Target, EKC/KEOPS complex subunit CGI121 from Leotiomycetes: MALLQTVQLEHLPQSHSIHIALYRNLQNAAFLQQQLLEGNTDYEYALIDASVIVSKIHALAAVYRAVNDLLANRLRSRNVHSEIVFSLSPNNNISESFRRFGIQPTTTSLLLIKVSTPTSETSPSDLSSRLSTQIQGDAVPFTDEEIGTMTDLGRVRKIYKLNVPGGGGKKKDGNTAEERREMEMLILGAMALRGATN

Starting minibinder: EKEKEYYENIKNIFRLLVAYTDYSEEEALDEFLSKSLKLFEKRGKDKKVSVYIKKFKEAMKRGDNEEAFKILIKIVELYINQ

A model of the two together, with the target as the first chain:
């Protein structure tokens, strides 16, 4: 059931590998959220509502920051996985990050991220087996195309405050390659400049 | 130290852009700086910030991306130290 992608990010050590899975038609979001709230270490993942993700780079930028903060001993949240959720945020409010980006009982599109570390090693095959029993949803490739079918553009624009002054004068579907590229860059800027622009 | 953190995050964004898009390094930098300016323009009421936004625009106009980057970091410092 799981379609895991293992990513090695430039300038991060090989001991810190990133495993990513993407799901649609998620059926057990409430159960998964409850496992995180209870601190169940069998479910220690970044569980992100994919409807607020616009691209692979959007997600990977949050991962990059969270892993760097882990390695530099400057996590502001409980662990590297919660730090990924926080790192999606344009502001410094950690609780708001989970409300905006974290799994909700209503989540139907799920982005799941697991970081392997020297003290918490996870083989891709073992992780894939666990996810097959833990996640009730349709695994799909982690691609910009699949993500694009999940994205709630209105929600994203509100979260990152991307509405142009005097907006609403032009009718575009908001899905052209040019529009997607601009939105992605504005989001990346807001994430990188967290706390300075919002 | 916070300045160093912002610099690291921005560098990692460029690494991702070069690796996962058809942007050249120069195009990624120019686009990132241009879009970052739009984010700050909504907050241009602070007189100190407005001066640096103007300097940022001038550097971008003449294609001096290295100077524009230094000015961006300065703007961030001003917001953090408020």
């Amino acid at each position: 059931m799981a379609l895991l992608q293992t990513v090695q990010l430039e300038h991060l050590p090989q001991s810190h590998s990133i495993h990513i899975a993407l799901y649609r038609n998620l059926q057990n979001a409430a159960f998964l959220q409850q496992q995180l709230l209870e601190g169940n270490t069998d479910y220690e993942y970044a569980l992100i509502d994919a409807s607020v993700i616009v691209s692979k780079i959007h997600a990977l930028a949050a991962v990059y920051r969270a892993v760097n903060d882990l390695l530099a001993n400057r996590l502001r949240s409980r662990n590297v996985h919660s730090e990924i959720v926080f790192s999606l945020s344009p502001n410094n409010n950690i609780s708001e990050s989970f409300r905006r980006f974290g799994i909700q009982p209503t989540t139907t599109s799920l982005l799941l991220i697991k970081v392997s570390t020297p003290t918490s090693e996870t083989s891709p095959s073992d992780l894939s087996s666990r996810l097959s029993t833990q996640i009730q949803g349709d695994a799909v490739p982690f691609t910009d195309e699949e993500i694009g079918t999940m994205t709630d553009l209105g929600r994203v624009r509100k979260i990152y405050k991307l509405n142009v002054p005097g907006g609403g004068g032009k009718k575009k579907d908001g899905n052209t390659a040019e529009e997607r590229r601009e939105m992605e860059m504005l989001i990346l800027g807001a994430m990188a400049l967290r706390g300075a622009t919002n | 130290e916070k300045e160093k953190e912002y610099y690291e995050n921005i560098k990692n964004i460029f690494r991702l852009l070069v690796a996962y898009t058809d942007y050249s390094e120069e195009e990624a930098l120019d686009e990132f700086l241009s879009k970052s300016l739009k984010l700050f323009e909504k907050r241009g009421k602070d007189k100190k910030v407005s001066v640096y936004i103007k300097k940022f625009k001038e550097a971008m106009k003449r294609g001096d991306n290295e100077e524009a980057f230094k000015i961006l970091i300065k703007i961030v410092e001003l917001y953090i130290n408020q």

All structures and binding changes described here are computed predictions, not measurements.

## Mutant 1

The binder's Glu8 changes to Gln and Arg43 to Leu. Glu8 forms a salt bridge with target Arg74, while Arg43 lies against target Thr197 and Asn198 and hydrogen-bonds to their backbone. The pair is predicted to be strongly affinity-reducing. No reliable pose emerges. Lost polar contacts could be responsible, since Gln has no charge and the Leu side chain cannot hydrogen-bond.

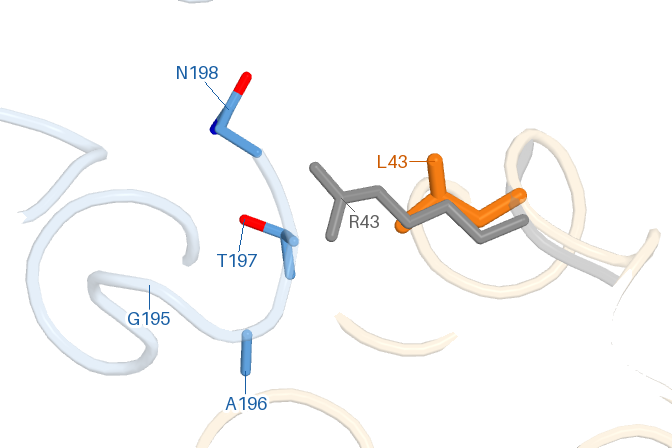
Arg43 to Leu, overlaid on the earlier pose near target Thr197 and Asn198, with the old side chain gray, the new one orange and target residues blue. Each close-up shows one of several predicted models, with close polar atoms joined by dashes; the text follows the consensus of the predictions, so the two can differ.

## Mutant 2

The swaps are Ala19 to Arg and Tyr79 to Lys. Ala19 has no stable target contact, and Tyr79 rests on target Ala196. This mutant is predicted to bind better and becomes the best design so far. Arg19 hydrogen-bonds to the backbone of target Gln8; Lys79 keeps the Ala196 contact and bonds to the Asn198 backbone. Binder Leu72 also meets target Leu193. Long, flexible donors probably suit these loop backbones, although either swap could explain the gain.

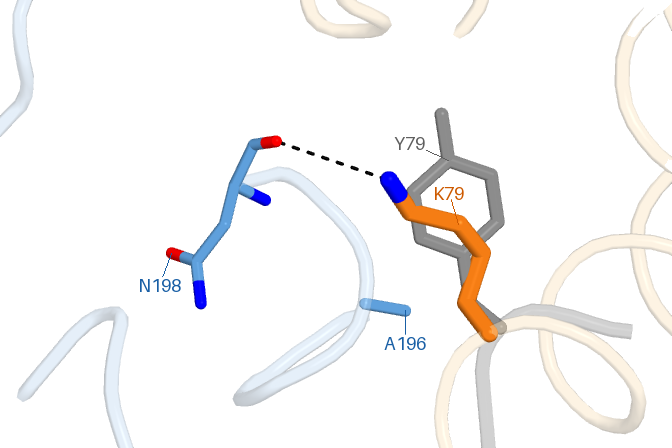
Tyr79 to Lys, with target Ala196 and Asn198.

## Mutant 3

Asn12 to Phe is paired with Glu31 to Trp. The original residues lie against target Tyr64 and Met185, respectively. This form is expected to grip the target far less tightly. It has no dependable pose, so contacts cannot explain the result, though one or both aromatic rings may be too bulky.

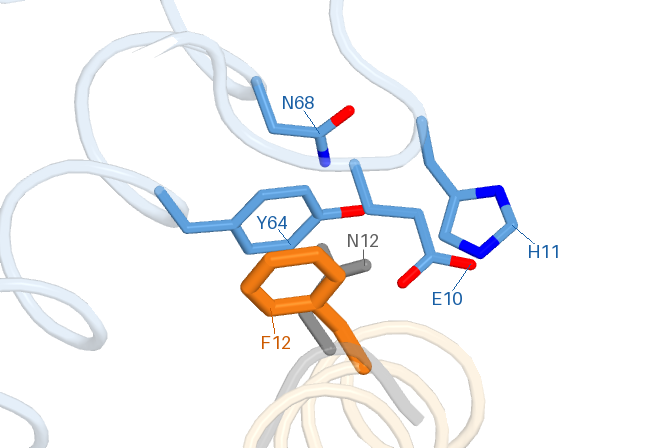
Asn12 to Phe, with target Glu10, His11, Tyr64 and Asn68.

## Mutant 4

Leu16 changes to Gln and Ile80 to Val. Leu16 sits among target Ile57, Leu60, Ala61 and Tyr64, whereas Ile80 only grazes target Gly195. Calculations indicate that these swaps strongly disfavor complex formation. The binder cannot be placed with confidence. A polar amide in that hydrophobic patch is the likelier cause, but Val80 may contribute.

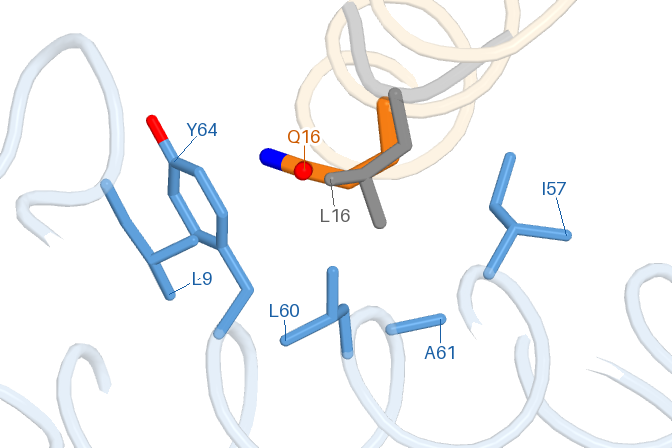
Leu16 to Gln, with target Leu9, Ile57, Leu60, Ala61 and Tyr64.

## Mutant 5

This mutant combines Leu39 to Ala with Lys45 to Glu. Leu39 covers target Leu186, Gly189, Ala190 and Thr197; Lys45, in a loop, makes no lasting contact. The predicted outcome is essentially no change in affinity. Neither new residue engages the target steadily, and binder Leu72 leaves target Leu193, while binder Tyr23 gains a hydrogen bond to target Arg181. Leu39 thus appears dispensable despite its broad contact.

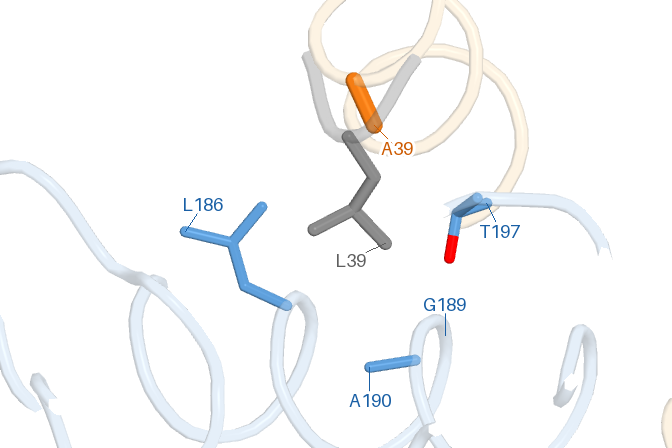
Leu39 to Ala, with target Leu186, Gly189, Ala190 and Thr197.

## Mutant 6

Leu16 to Ala accompanies Leu39 to Ile. Leu16 occupies the target's Ile57–Tyr64 patch, and Leu39 spans target Leu186, Gly189, Ala190 and Thr197. The combination is computed to be strongly affinity-reducing. Ala16 no longer reaches Leu60, Ile39 loses Leu186, and binder Arg15 releases target Glu10 and His11. Because position 39 tolerates Ala, an underfilled patch at 16 is the more plausible cause, though the branched Ile could also fit poorly.

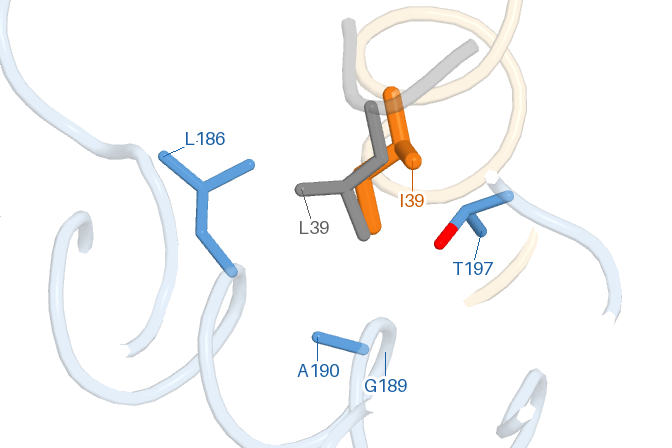
Leu39 to Ile, with target Leu186, Gly189, Ala190 and Thr197.

## Mutant 7

The swaps are Leu17 to Tyr and Glu31 to Gly, both at residues touching target Met185. The mutant is predicted to bind worse and is dropped. Tyr17 reaches target Ile57, Arg181, Glu184, Met185 and Leu188, with a hydrogen bond to Glu184. However, Gly31 only brushes Met185, and binder Phe32, Leu39 and Leu72 each lose packing. The larger ring may displace its neighbors, or Gly may destabilize the second helix.

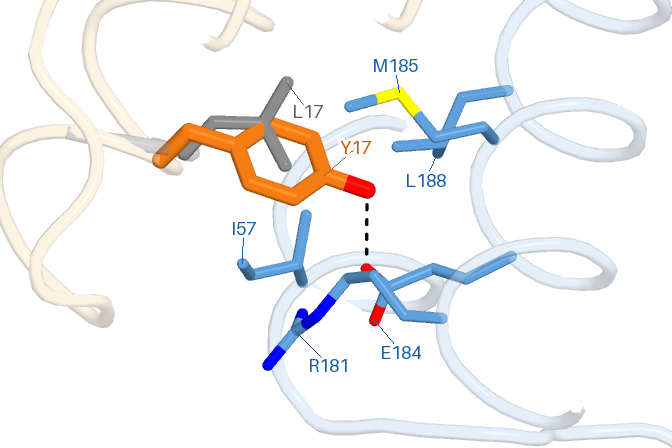
Leu17 to Tyr, with target Ile57, Arg181, Glu184, Met185 and Leu188.

## Mutant 8

Arg15 changes to Leu and Leu72 to Phe. Arg15 lies along target Glu10 and His11, hydrogen-bonding to the latter, and Leu72 touches target Leu193. This form is modelled as gripping less tightly. Leu15 makes only glancing contact, while Phe72 stays on Leu193. The binder's first helix gains some contacts, but its second loses packing on target Leu186 and Ala192. Leu probably suits the polar loop poorly, although the bulkier Phe could also shift the helices.

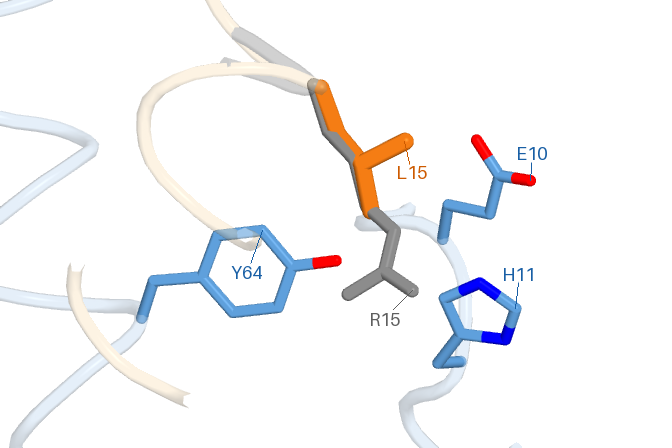
Arg15 to Leu, with target Glu10, His11 and Tyr64.

## Mutant 9

Asn12 to Lys is paired with Glu31 to Asp, at positions resting on target Tyr64 and Met185, respectively. Calculations indicate that the pair is about neutral toward complex formation. Both contacts persist, and Lys12 also reaches target Asn68. These sites seem to accommodate polar side chains of different lengths.

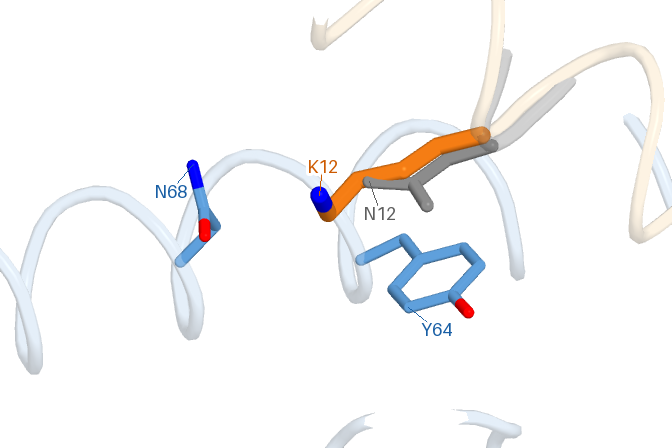
Asn12 to Lys, with target Tyr64 and Asn68.

## Mutant 10

Glu5 changes to Arg and Ile73 to Leu. Glu5 forms a salt bridge with target Arg74, while Ile73 has no regular target contact. The predicted outcome is a gain of affinity, and this mutant, which retains Arg19 and Lys79, becomes the best design so far. Arg5 still lies against Arg74, now pairing like charges, and Leu73 stays off the interface. The contacts do not explain the gain; Leu73 might improve the binder's own packing.

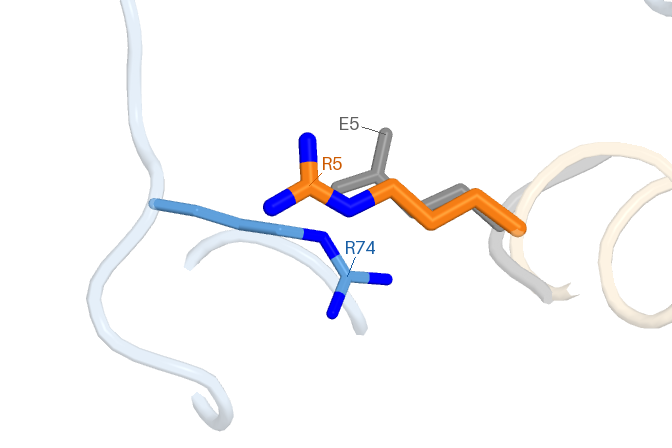
Glu5 to Arg, with target Arg74.

## Mutant 11

The swaps are Phe32 to Asn and Val76 to Trp. Phe32 covers target Met185, Gly189 and Ala192, and Val76 touches target Ala196. The prediction marks this pair as strongly affinity-reducing. No trustworthy pose is found. Asn probably cannot replace a ring lying on a nonpolar helix face, and Trp may crowd the space beside Ala196; either could suffice.

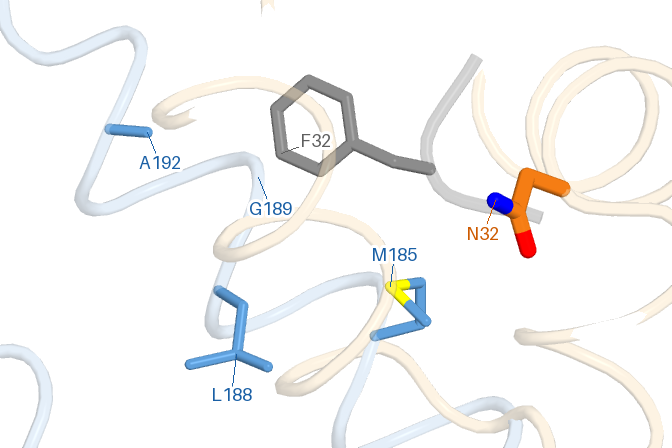
Phe32 to Asn, overlaid on the earlier pose, with target Met185, Leu188, Gly189 and Ala192.

## Mutant 12

Tyr23 to Met accompanies Lys35 to Arg. Tyr23 touches target Met185 from a loop, and Lys35 lies across target Glu182, Met185 and Leu186. Predicted binding shows no real gain or loss. Arg35 keeps those contacts and adds a salt bridge to Glu182, whereas Met23 merely skims target Arg181. Binder Phe32 and Leu72 lose some packing, which may offset the new charge pair.

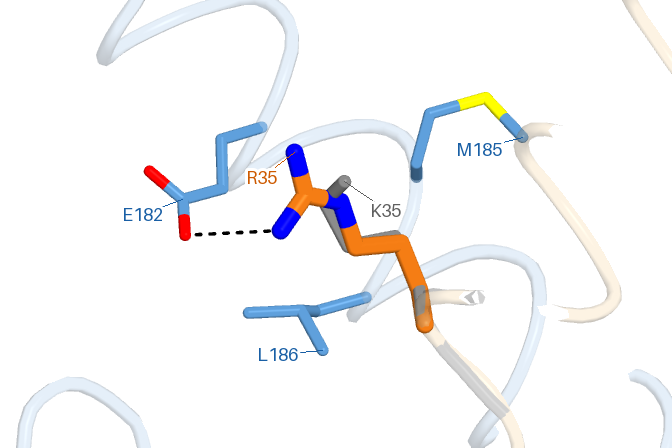
Lys35 to Arg, with target Glu182, Met185 and Leu186.

## Mutant 13

Asn12 changes to Ser and Lys42 to Arg. Asn12 rests on target Tyr64, and Lys42 just reaches target Lys161. This form is expected to grip about as tightly as the best design so far. Ser12 retains Tyr64 and hydrogen-bonds to target Asn68, while Arg42 meets target Val164. Both swaps preserve the old side chain's general character, which may be all these sites need.

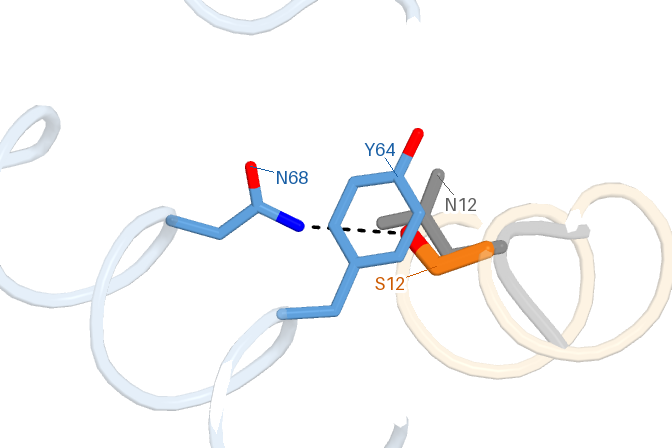
Asn12 to Ser, with target Tyr64 and Asn68.

## Mutant 14

This mutant combines Asn12 to Ile with Lys79 to Phe. The old residues touch target Tyr64 and Ala196, respectively. Calculations indicate that the swaps strongly disfavor complex formation. Both contacts remain, and Ile12 adds target Arg65, but binder Arg15 switches its hydrogen bond from target His11 to Tyr64, and binder Phe32 and Leu72 lose packing. Both mutants with a hydrophobic residue at 12 fare badly, suggesting a polar preference, although each carries a second swap.

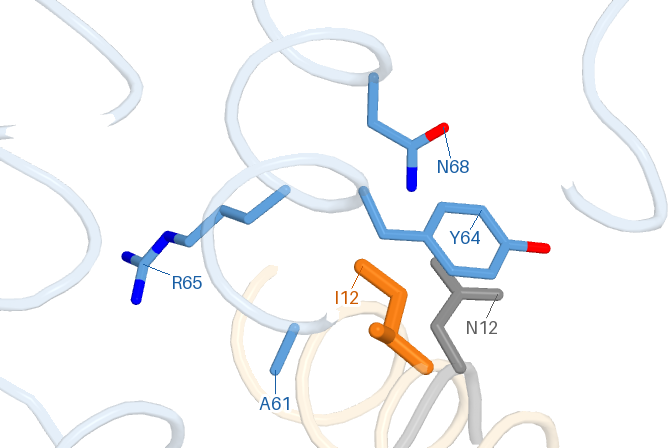
Asn12 to Ile, with target Ala61, Tyr64, Arg65 and Asn68.

## Mutant 15

Lys35 to Arg is paired with Leu39 to Phe. Lys35 contacts target Glu182, Met185 and Leu186; Leu39 contacts target Leu186, Gly189 and Ala190. The predicted outcome is little or no change in affinity. Arg35 again bridges to Glu182, and Phe39 extends to target Leu193 and Thr197, which binder Leu72 and Phe40 respectively give up. The ring seems to redistribute packing without improving it.

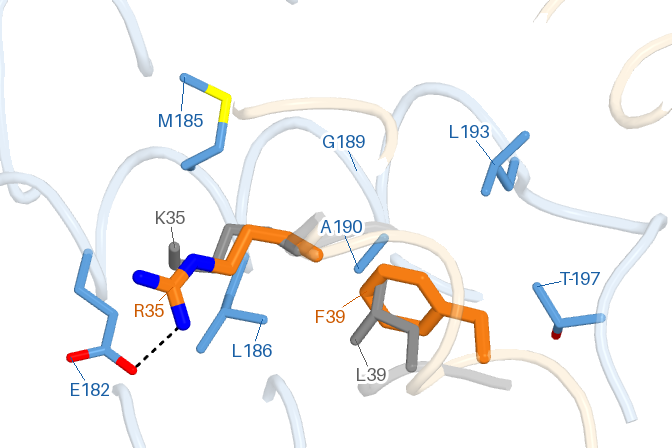
Leu39 to Phe and Lys35 to Arg, with target Glu182, Met185, Leu186, Gly189, Ala190, Leu193 and Thr197.

## Mutant 16

Tyr20 changes to Phe and Lys35 to Glu. Tyr20 lies on target Lys56, Ile57 and Leu60, and Lys35 on target Glu182, Met185 and Leu186. The pair is computed to be roughly affinity-neutral. Phe20 loses only Lys56, and Glu35 only Glu182. The nonpolar contacts that remain probably matter more than the hydroxyl at 20 or the charge at 35.

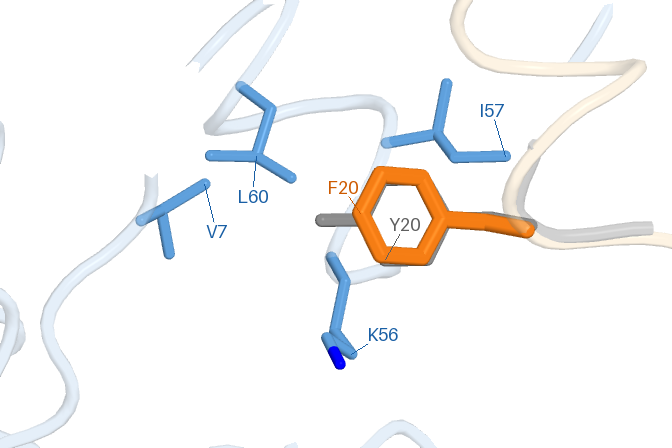
Tyr20 to Phe, with target Val7, Lys56, Ile57 and Leu60.

## Mutant 17

The swaps are Glu8 to Gln and Gly44 to Ala. Neither old residue has a persistent target contact in the best design so far. This mutant is predicted to bind better and is kept. Gln8 only grazes target Asn68, but the Ala44 backbone hydrogen-bonds to that of target Thr197. Binder Arg43 bonds to the target Tyr160 backbone, and binder Lys79 packs against target Asn198. Ala may steady the loop, though its effect is not isolated. Gln8 also appears in mutant 1, which casts suspicion on Leu43 there, although Glu8 had a salt bridge to lose in that background.

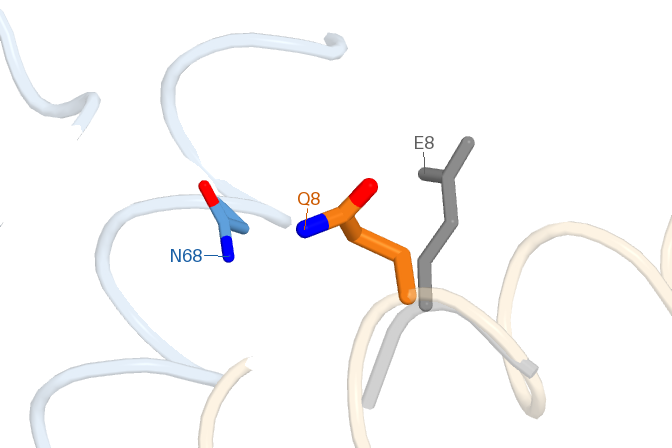
Glu8 to Gln, with target Asn68.

## Final design and target preferences

Mutant 17 is the best overall and is predicted to bind far better than the starting design. It carries Glu5 to Arg, Glu8 to Gln, Ala19 to Arg, Gly44 to Ala, Ile73 to Leu and Tyr79 to Lys.

Final sequence: EKEKRYYQNIKNIFRLLVRYTDYSEEEALDEFLSKSLKLFEKRAKDKKVSVYIKKFKEAMKRGDNEEAFKILLKIVELKINQ

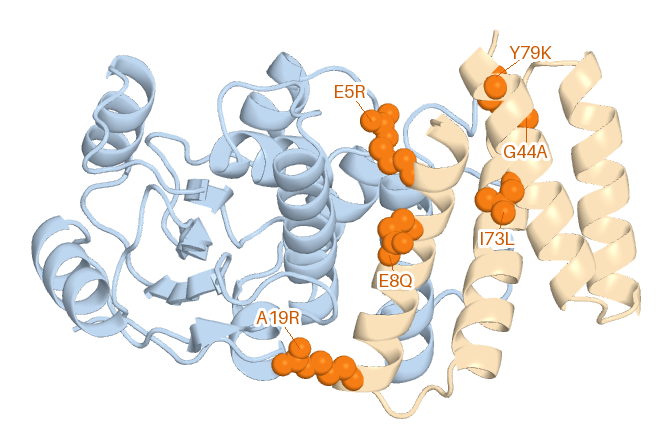
The final complex, with the target pale blue, the binder pale orange and side chains that differ from the start shown as orange spheres.

Because the swaps come in pairs, the preferences at single positions are inferences. The predictions favor a hydrophobic center, with binder Leu16 and an aromatic residue at 20 on the target's Ile57–Leu60 surface, and binder Phe32 across target Met185, Gly189 and Ala192. Around it, they favor long hydrogen-bond donors facing target loops: binder Arg15 at His11, Arg19 at Gln8, Arg43 at Tyr160 and Lys79 at Asn198. Binder Ala44 adds a backbone bond to target Thr197.

Binder position 12 accepts polar Asn, Lys or Ser, position 31 either acid, position 35 either charge, and position 39 Ala, Leu or Phe. The predictions argue against small or polar residues at 16, Asn at 32, and hydrophobic replacements at 12, 15, 43 or 79. Added bulk at 17, 31, 72 or 76 is also suspect, as is Gly at 31, and extra contacts alone do not ensure better predicted binding.